User: The target is a nucleotidyltransferase family protein from the TACK group: MLKAVILAGGLGTRLRPYTFMVPKPMLPLGDKPILEHIVCWLSSNGIKDIIIATGYLAHIIEDYFGNGTVVSPDVSIKYVRSAKPLSQGGQLKTVEKVIGKEPFIVTYGDVITDLDLKPLIKFHSEKRGLATLVARKLTTTSRFGVLHIDSDFSLKEWEEKPKTEALVNAGIYIFEPRIFNYIPENQVVSMDKVFQEAMARDERAYVYVSNANFIDIGDTNSYRMAVNEYTKRLGGV

The starting binder is a nanobody: EVQLVESGGGVVQPGGSLRLSCVASRITLGLNFMAWYRQTPGNQRDWLATILGKGITVYADSVKGRFTVSRDNAKNTVYLQMNSLRPEDTALYYCRDRKYRYWGQGTLVTVSS

Predicted structure:
């Protein structure tokens, strides 16, 4: 059984004033906190051993979830508290001593998804890399024409409102435990820096492209949009 | 054990108002995560509103703008103010302490012309 880590220690400054009194993962989304949706999602995928990395207002999270049995009788939740903000990579390092020798799942405390973890776990085991990152496609449309010119400044092509696609990080990972060799203790390290360090030392990371739904709650506008989206799905009241 | 008692239901004409109360015993509500639901015969309970802490609130689309959830920690009570009531609001109304996951007995609201 794989362990999962939820990174839930951020200050949530972009969601102030909501987050002055509660941590972002505890904000309500329908009838339960954001973080409970995430724990339920992990549990529904068979992940029962969960570690929550906490920080800002950690006692609110820890008091709510306890040992995890309030979510499901077979769910076990443990906590690793950090005293200061460490960013995602730095916070990940804090759980090193409670991760065993097996690959483990990492997710952020502010992303709601219906992603099926079974194909992701299989993909990771088959690729045998240090890490697997989940990506989603993001399509953007230019609001204006894009012009291409030749070296003599003559017009070559006019692309009217072209679409671009990018693969963007969904905030869900599988790591091998050796990832901790690339993260210094008790330092502010972003997740992109963790990957940069690992790849500079010839580690391989693979990307799992998914069509699952993802709702990223990063600021007040995205929170309100997530609340509206979720309330439409509550069965027509 | 936590006990929740809903009250304030009754019969009201369309367009009327009622205020429901949910009194908790054996816990201090404090920062507790509290929600209101309603149920019509033969259907599942529908979520209506949630309050966390001193006033972080969210509402289902069907009641947004008409219903307001609030709390009075000194009285250990959560309220649901229901305005502009419609016949489809006729239901048995429940409060729930999300942390402890208890259901109260409910209070009946009937909106009839």
């Amino acid at each position: 059984m794989l362990k999962a880590v939820i990174l839930a220690g951020g200050l949530g400054t972009r969601l102030r004033p909501y987050t002055f009194m509660v941590p972002k993962p505890m904000l309500p989304l329908g009838d339960k906190p954001i973080l409970e949706h995430i724990v339920c999602w992990l549990s529904s995928n068979g992940i029962k051993d969960i570690i929550i990395a906490t920080g800002y207002l950690a006692h609110i999270i820890e008091d709510y979830f306890g040992n995890g049995t309030v979510v499901s009788p077979d769910v076990s939740i443990k906590y690793v508290r950090s005293a200061k903000p460490l960013s995602q990579g730095g916070q990940l390092k804090t759980v090193e001593k409670v991760i065993g020798k097996e690959p483990f799942i990492v997710t952020y405390g502010d992303v709601i998804t219906d992603l099926d973890l079974k194909p992701l776990i299989k993909f990771h085991s088959e690729k045998r890399g240090l890490a697997t990152l989940v990506a989603r496609k993001l399509t953007t449309t230019s609001r204006f024409g894009v012009l291409h010119i030749d070296s003599d400044f003559s017009l070559k092509e006019w692309e009217e409102k072209p679409k671009t696609e990018a693969l963007v990080n969904a905030g869900i990972y599988i790591f091998e435990p050796r990832i901790f060799n690339y993260i210094p203790e008790n330092q502010v390290v972003s997740m992109d820096k963790v990957f940069q360090e690992a790849m500079a030392r010839d580690e391989r990371a693979y990307v799992y492209v998914s069509n699952a739904n993802f709702i990223d709650i990063g600021d007040t506008n995205s929170y309100r949009m997530a609340v509206n989206e979720y309330t439409k799905r509550l069965g027509g009241v | 054990e936590v006990q929740l008692v809903e009250s304030g239901g009754g019969v009201v004409q369309p367009g009327g108002s009622l205020r429901l109360s949910c009194v908790a015993s054996r816990i201090t509500l404090g920062l507790n995560f509290m929600a209101w639901y309603r149920q019509t015969p033969g259907n599942q309970r529908d979520w209506l509103a949630t309050i966390l802490g001193k006033g972080i609130t969210v509402y289902a689309d069907s009641v947004k703008g008409r219903f307001t959830v609030s709390r009075d920690n000194a009285k250990n009570t959560v309220y649901l103010q229901m305005n502009s009531l419609r016949p489809e609001d006729t239901a048995l109304y429940y409060c729930r302490d999300r942390k402890y996951r208890y259901w109260g007995q409910g209070t009946l609201v009937t909106v009839s012309s």

Where do they meet?

Model: Binder F33, CDR2 and nearby framework residues cover a target loop that includes P28, G30 and D31, while CDR3 reaches the target's helical E36, D63 and Y64. Numbering is sequential along each chain, with no antibody scheme. All structures and outcomes here are computed rather than measured.

User: Call the best design so far the parent. My colleague expects R101->H to bind more poorly than its parent. Do you agree?

Model: Yes, predicted binding is weaker. In CDR3, histidine keeps arginine's hydrogen bond to the target's V70 backbone but loses the salt bridge to target E36. Binder L31 also loses contact with target I60, so the cause is uncertain.

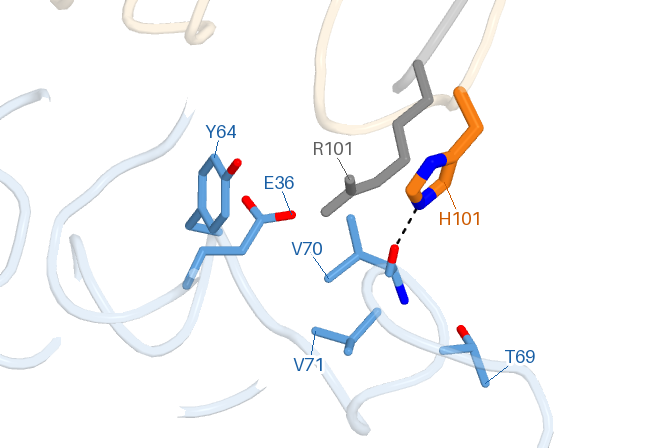
R101->H near target E36, Y64 and V70, with the old side chain gray, the new one orange and target residues blue. Each close-up shows one of several predicted models, with close polar atoms joined by dashes; some don't hold up in repeat predictions, and the text doesn't count them.

User: What does R98->H do to affinity?

Model: It sharply reduces predicted affinity. Although close to the target's positive K32, this CDR3 arginine forms a salt bridge with target E36, hydrogen-bonds to the D31 backbone and rests against Y64. The design has no reliable pose, but a shorter, mostly neutral histidine probably cannot span those partners.

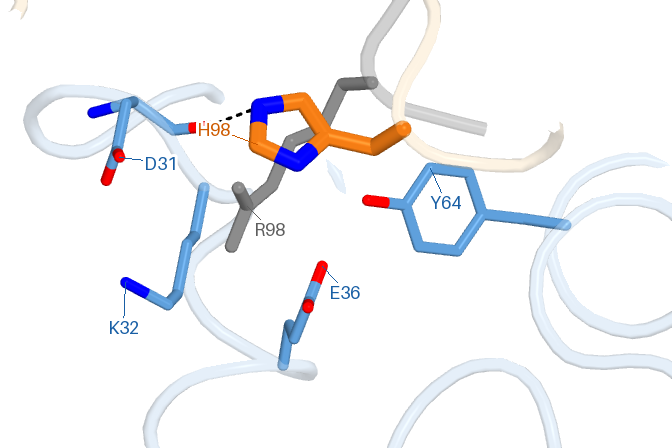
R98->H beside target D31, K32, E36 and Y64.

User: Should V58->Y be considered a downgrade?

Model: Yes, a large predicted downgrade. Valine in CDR2 fits against target P28 and V227. Tyrosine may be too bulky there, though its placement is uncertain.

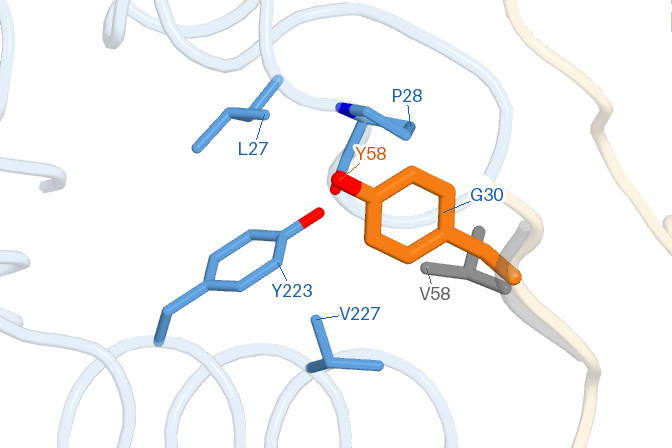
V58->Y laid onto the parent's pose, near target P28, Y223 and V227.

User: Is binding preserved, improved or reduced after I56->T?

Model: Greatly reduced, by prediction. This CDR2 isoleucine covers a hydrophobic patch of target V22, L27 and P28. No dependable pose emerges with threonine, which is smaller, more polar and presumably a poorer match.

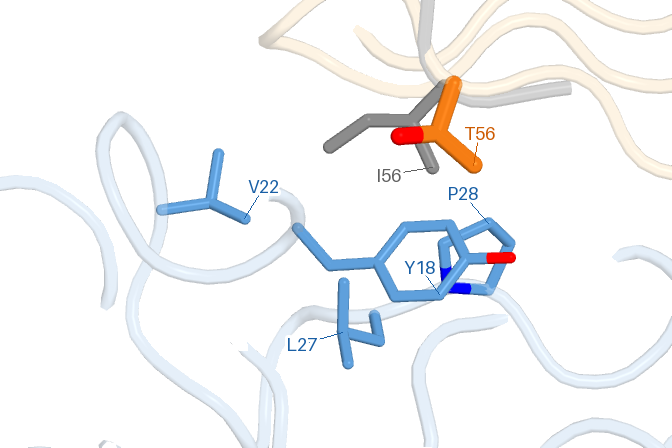
I56->T laid onto the parent's pose, near target V22, L27 and P28.

User: Sort T50->L: stronger binder, weaker binder or no change?

Model: A much weaker binder in the model, so the starting design remains the parent. Threonine in CDR2 hydrogen-bonds to the target's G30 backbone. Leucine removes the hydroxyl and adds bulk, which may not suit this parent's surrounding residues, but the pose is too uncertain to tell.

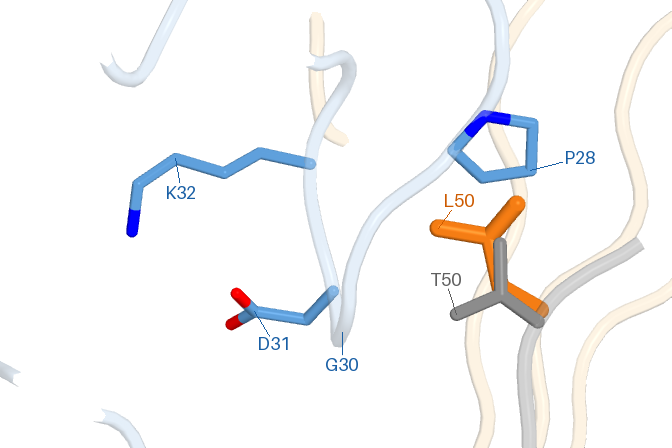
T50->L beside target P28, G30 and D31.

User: If I introduce G55->D, what happens to binding?

Model: Predicted binding increases, and this design becomes the parent. Neither residue at this CDR2 position holds a steady target contact. Nearby, binder I56 gains contact with target Y18 and binder L52 with target P28, while binder D61 loses its hydrogen bond to target T231. Replacing flexible glycine may help settle the loop.

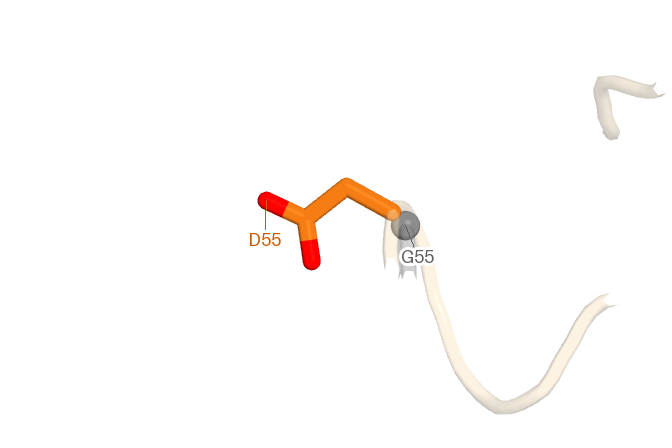
G55->D, with no target residue close enough to draw.

User: My colleague suspects F33->S weakens binding. Is that so?

Model: Yes, the predicted loss is large. The CDR1 ring lies across target P28, D31, K32 and P33. Serine yields no trustworthy pose, plausibly because it leaves much of that surface uncovered.

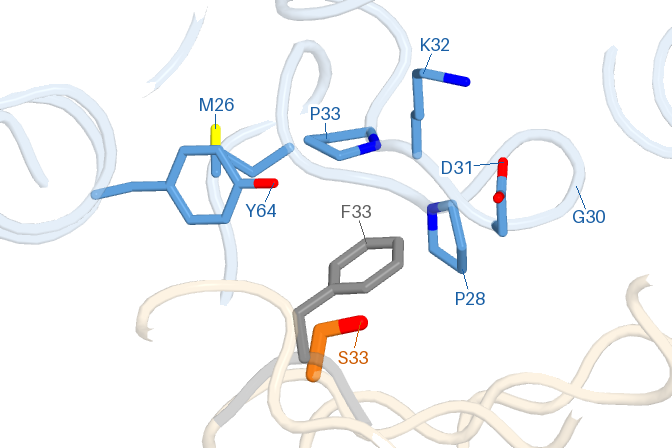
F33->S among target P28, D31, K32 and P33.

User: How does T50->Y + V58->M affect affinity?

Model: Computed affinity falls steeply. Both CDR2 side chains grow, replacing the threonine bonded to target G30 and the valine against target P28 and V227. Crowding is plausible, but the pose is unresolved and neither edit can be blamed alone.

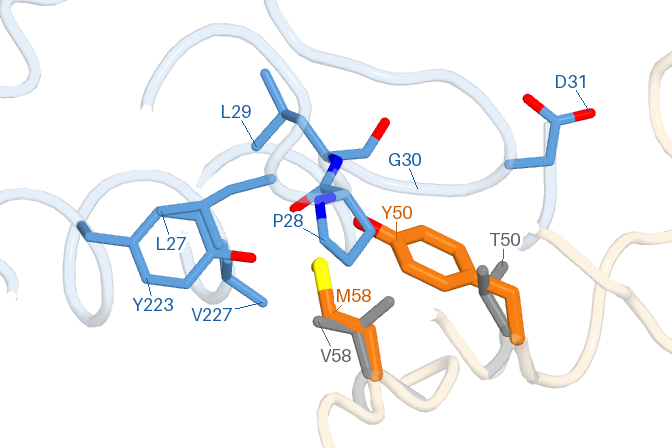
T50->Y + V58->M laid onto the parent's pose, near target P28, G30 and V227.

User: Would L52->N count as a downgrade?

Model: Yes, a severe one is predicted. Leucine in CDR2 presses against target V22 and P28, whereas polar asparagine only grazes them and M26. Binder K54 picks up target M21 and V22, but other contacts go, including binder R98's with target Y64. The patch seems to need a nonpolar partner.

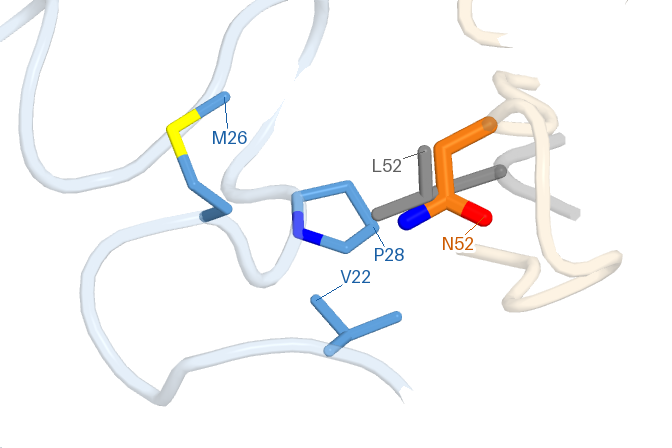
L52->N facing target V22, M26 and P28.

User: Does F33->Y + T50->L preserve, improve or reduce binding?

Model: It roughly preserves predicted binding, and the parent stays. Tyrosine hydrogen-bonds to the target's M26 backbone and touches M26, P33 and Y64, while leucine takes over the old ring's contacts with target P28 and D31. The bond to target G30 is lost. Since T50->L alone fares so badly, tyrosine may compensate for it, although this parent also differs by carrying G55->D.

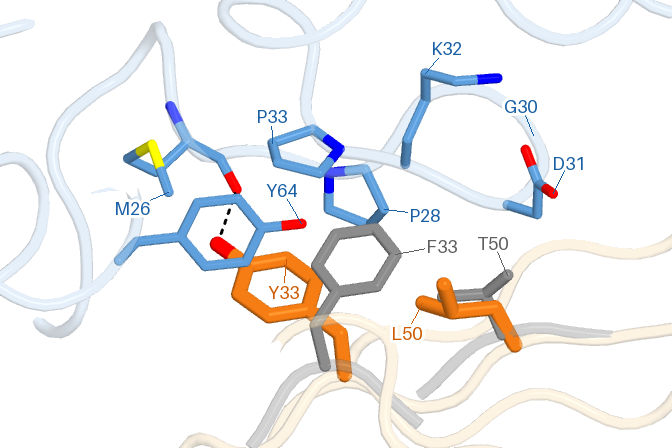
F33->Y + T50->L beside target M26, P28, D31, P33 and Y64.

User: Where does V58->S + K99->H belong: stronger, weaker or unchanged?

Model: Much weaker, as modelled, with no reliable pose. Serine offers less nonpolar surface for target P28 and V227. Histidine replaces a CDR3 lysine that bonds to the target's D63 backbone and leans on Y64. Either edit, or both, could be responsible.

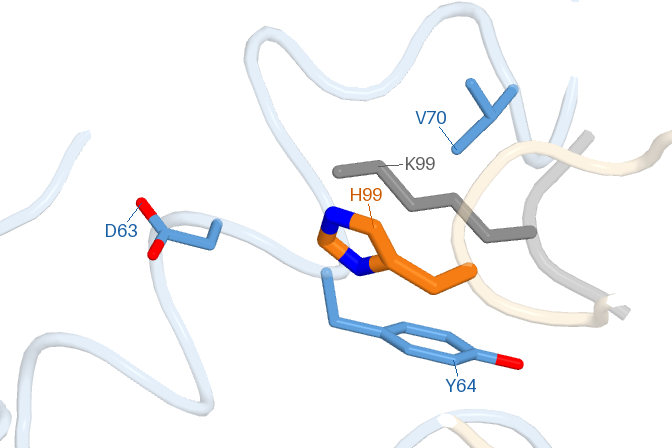
K99->H near target D63, Y64 and V70.

User: Suppose I make L52->I. What happens?

Model: Predicted binding rises, and the edit is carried forward. Isoleucine keeps the contacts with target V22 and P28 and adds M26, suggesting that its branching fits this hydrophobic patch better. Binder D61 also regains its bond to target T231, while binder L31 leaves target I60.

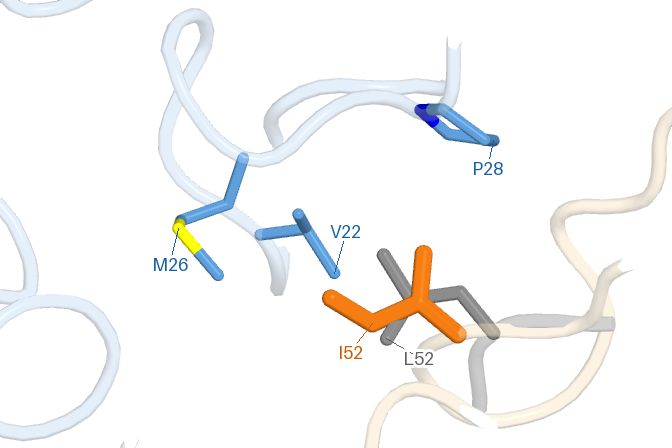
L52->I facing target V22, M26 and P28.

User: My colleague thinks L31->N + T50->S binds more poorly than the parent. Does it?

Model: No, it is predicted to bind more strongly, and both edits are kept. In CDR1, leucine only brushes target M21, and asparagine has no steady contact. Serine keeps the bond to the target's G30 backbone but gives up threonine's contact with target P28, and binder K99 gains contact with target Y64. Shedding a little-used hydrophobic side chain or a methyl group might help, but their effects cannot be separated.

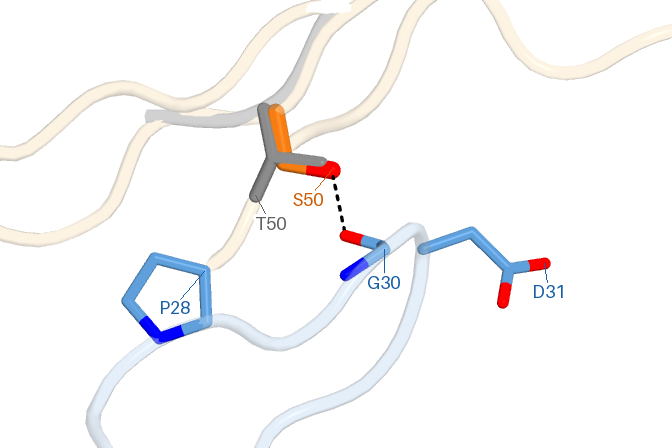
T50->S beside target P28, G30 and D31.

User: What does F33->L + R98->Q do to affinity?

Model: It lowers expected affinity drastically, leaving no dependable pose. The design loses both the aromatic ring over the target loop and the charge that, in this parent, pairs with target D31 and E36. Both losses probably matter, but their shares are unknown.

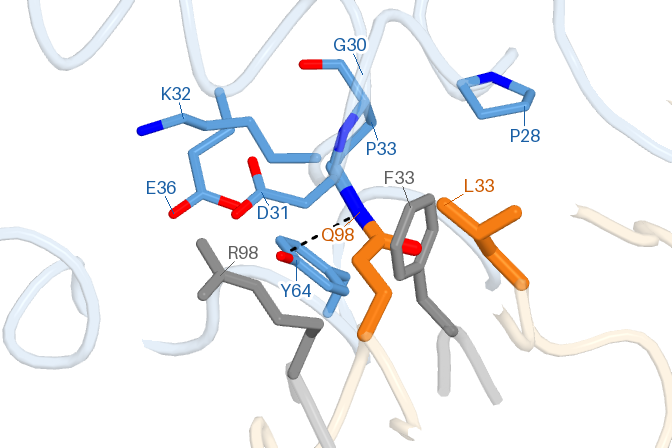
F33->L + R98->Q among target P28, D31, P33, E36 and Y64.

User: Is R101->I a downgrade from the parent?

Model: No, the prediction is essentially a lateral move, and arginine stays. Isoleucine loses the salt bridge to target E36 and the contacts with V70 at no clear cost. That bridge therefore looks dispensable in this parent, and the contacts do not explain why histidine does worse in the starting design.

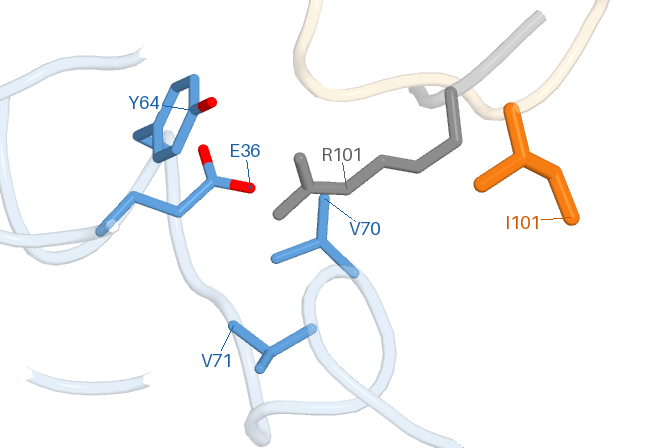
R101->I near target E36, Y64 and V70.

User: And if I introduce R96->I?

Model: Predicted binding increases, making this the new parent. Neither side chain at this CDR3 position steadily touches the target, so contacts do not explain the gain. An effect on the loop's shape is one possibility.

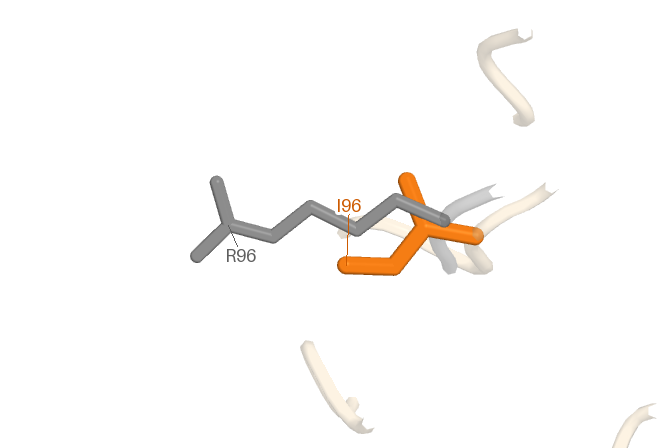
R96->I, with no target residue close enough to draw.

User: Which design is best overall?

Model: The one carrying L31->N + T50->S + L52->I + G55->D + R96->I, which is predicted to bind far better than the start and has a confidently modelled interface.

Its sequence is: EVQLVESGGGVVQPGGSLRLSCVASRITLGNNFMAWYRQTPGNQRDWLASIIGKDITVYADSVKGRFTVSRDNAKNTVYLQMNSLRPEDTALYYCIDRKYRYWGQGTLVTVSS

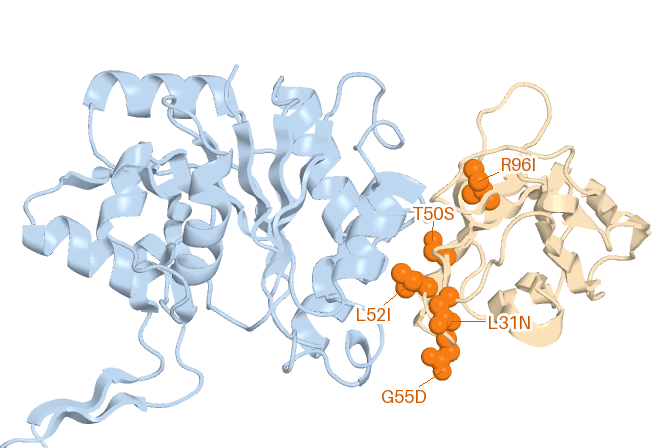
The final complex, with the target pale blue, the binder pale orange and side chains that differ from the start as orange spheres.

User: What does this target want from a binder?

Model: The predictions favor an aromatic ring at binder position 33 over the target loop, and arginine at 98 to reach target D31 and E36. They favor branched hydrophobic side chains around target P28, supplied by binder I52, I56 and V58. Alongside binder F33, position 50 suits a small hydroxyl side chain for the target's G30 backbone. Framework Y37, W47 and D61 also contact the target, though no design tests them.

Binder R101 appears less essential, depending on the parent, and positions 55 and 96 offer predicted gains without steady target contact. The predictions argue against polar replacements at binder 52 or 56, tyrosine at 58, extra bulk at 50 on its own, and giving up either the ring at 33 or the arginine at 98.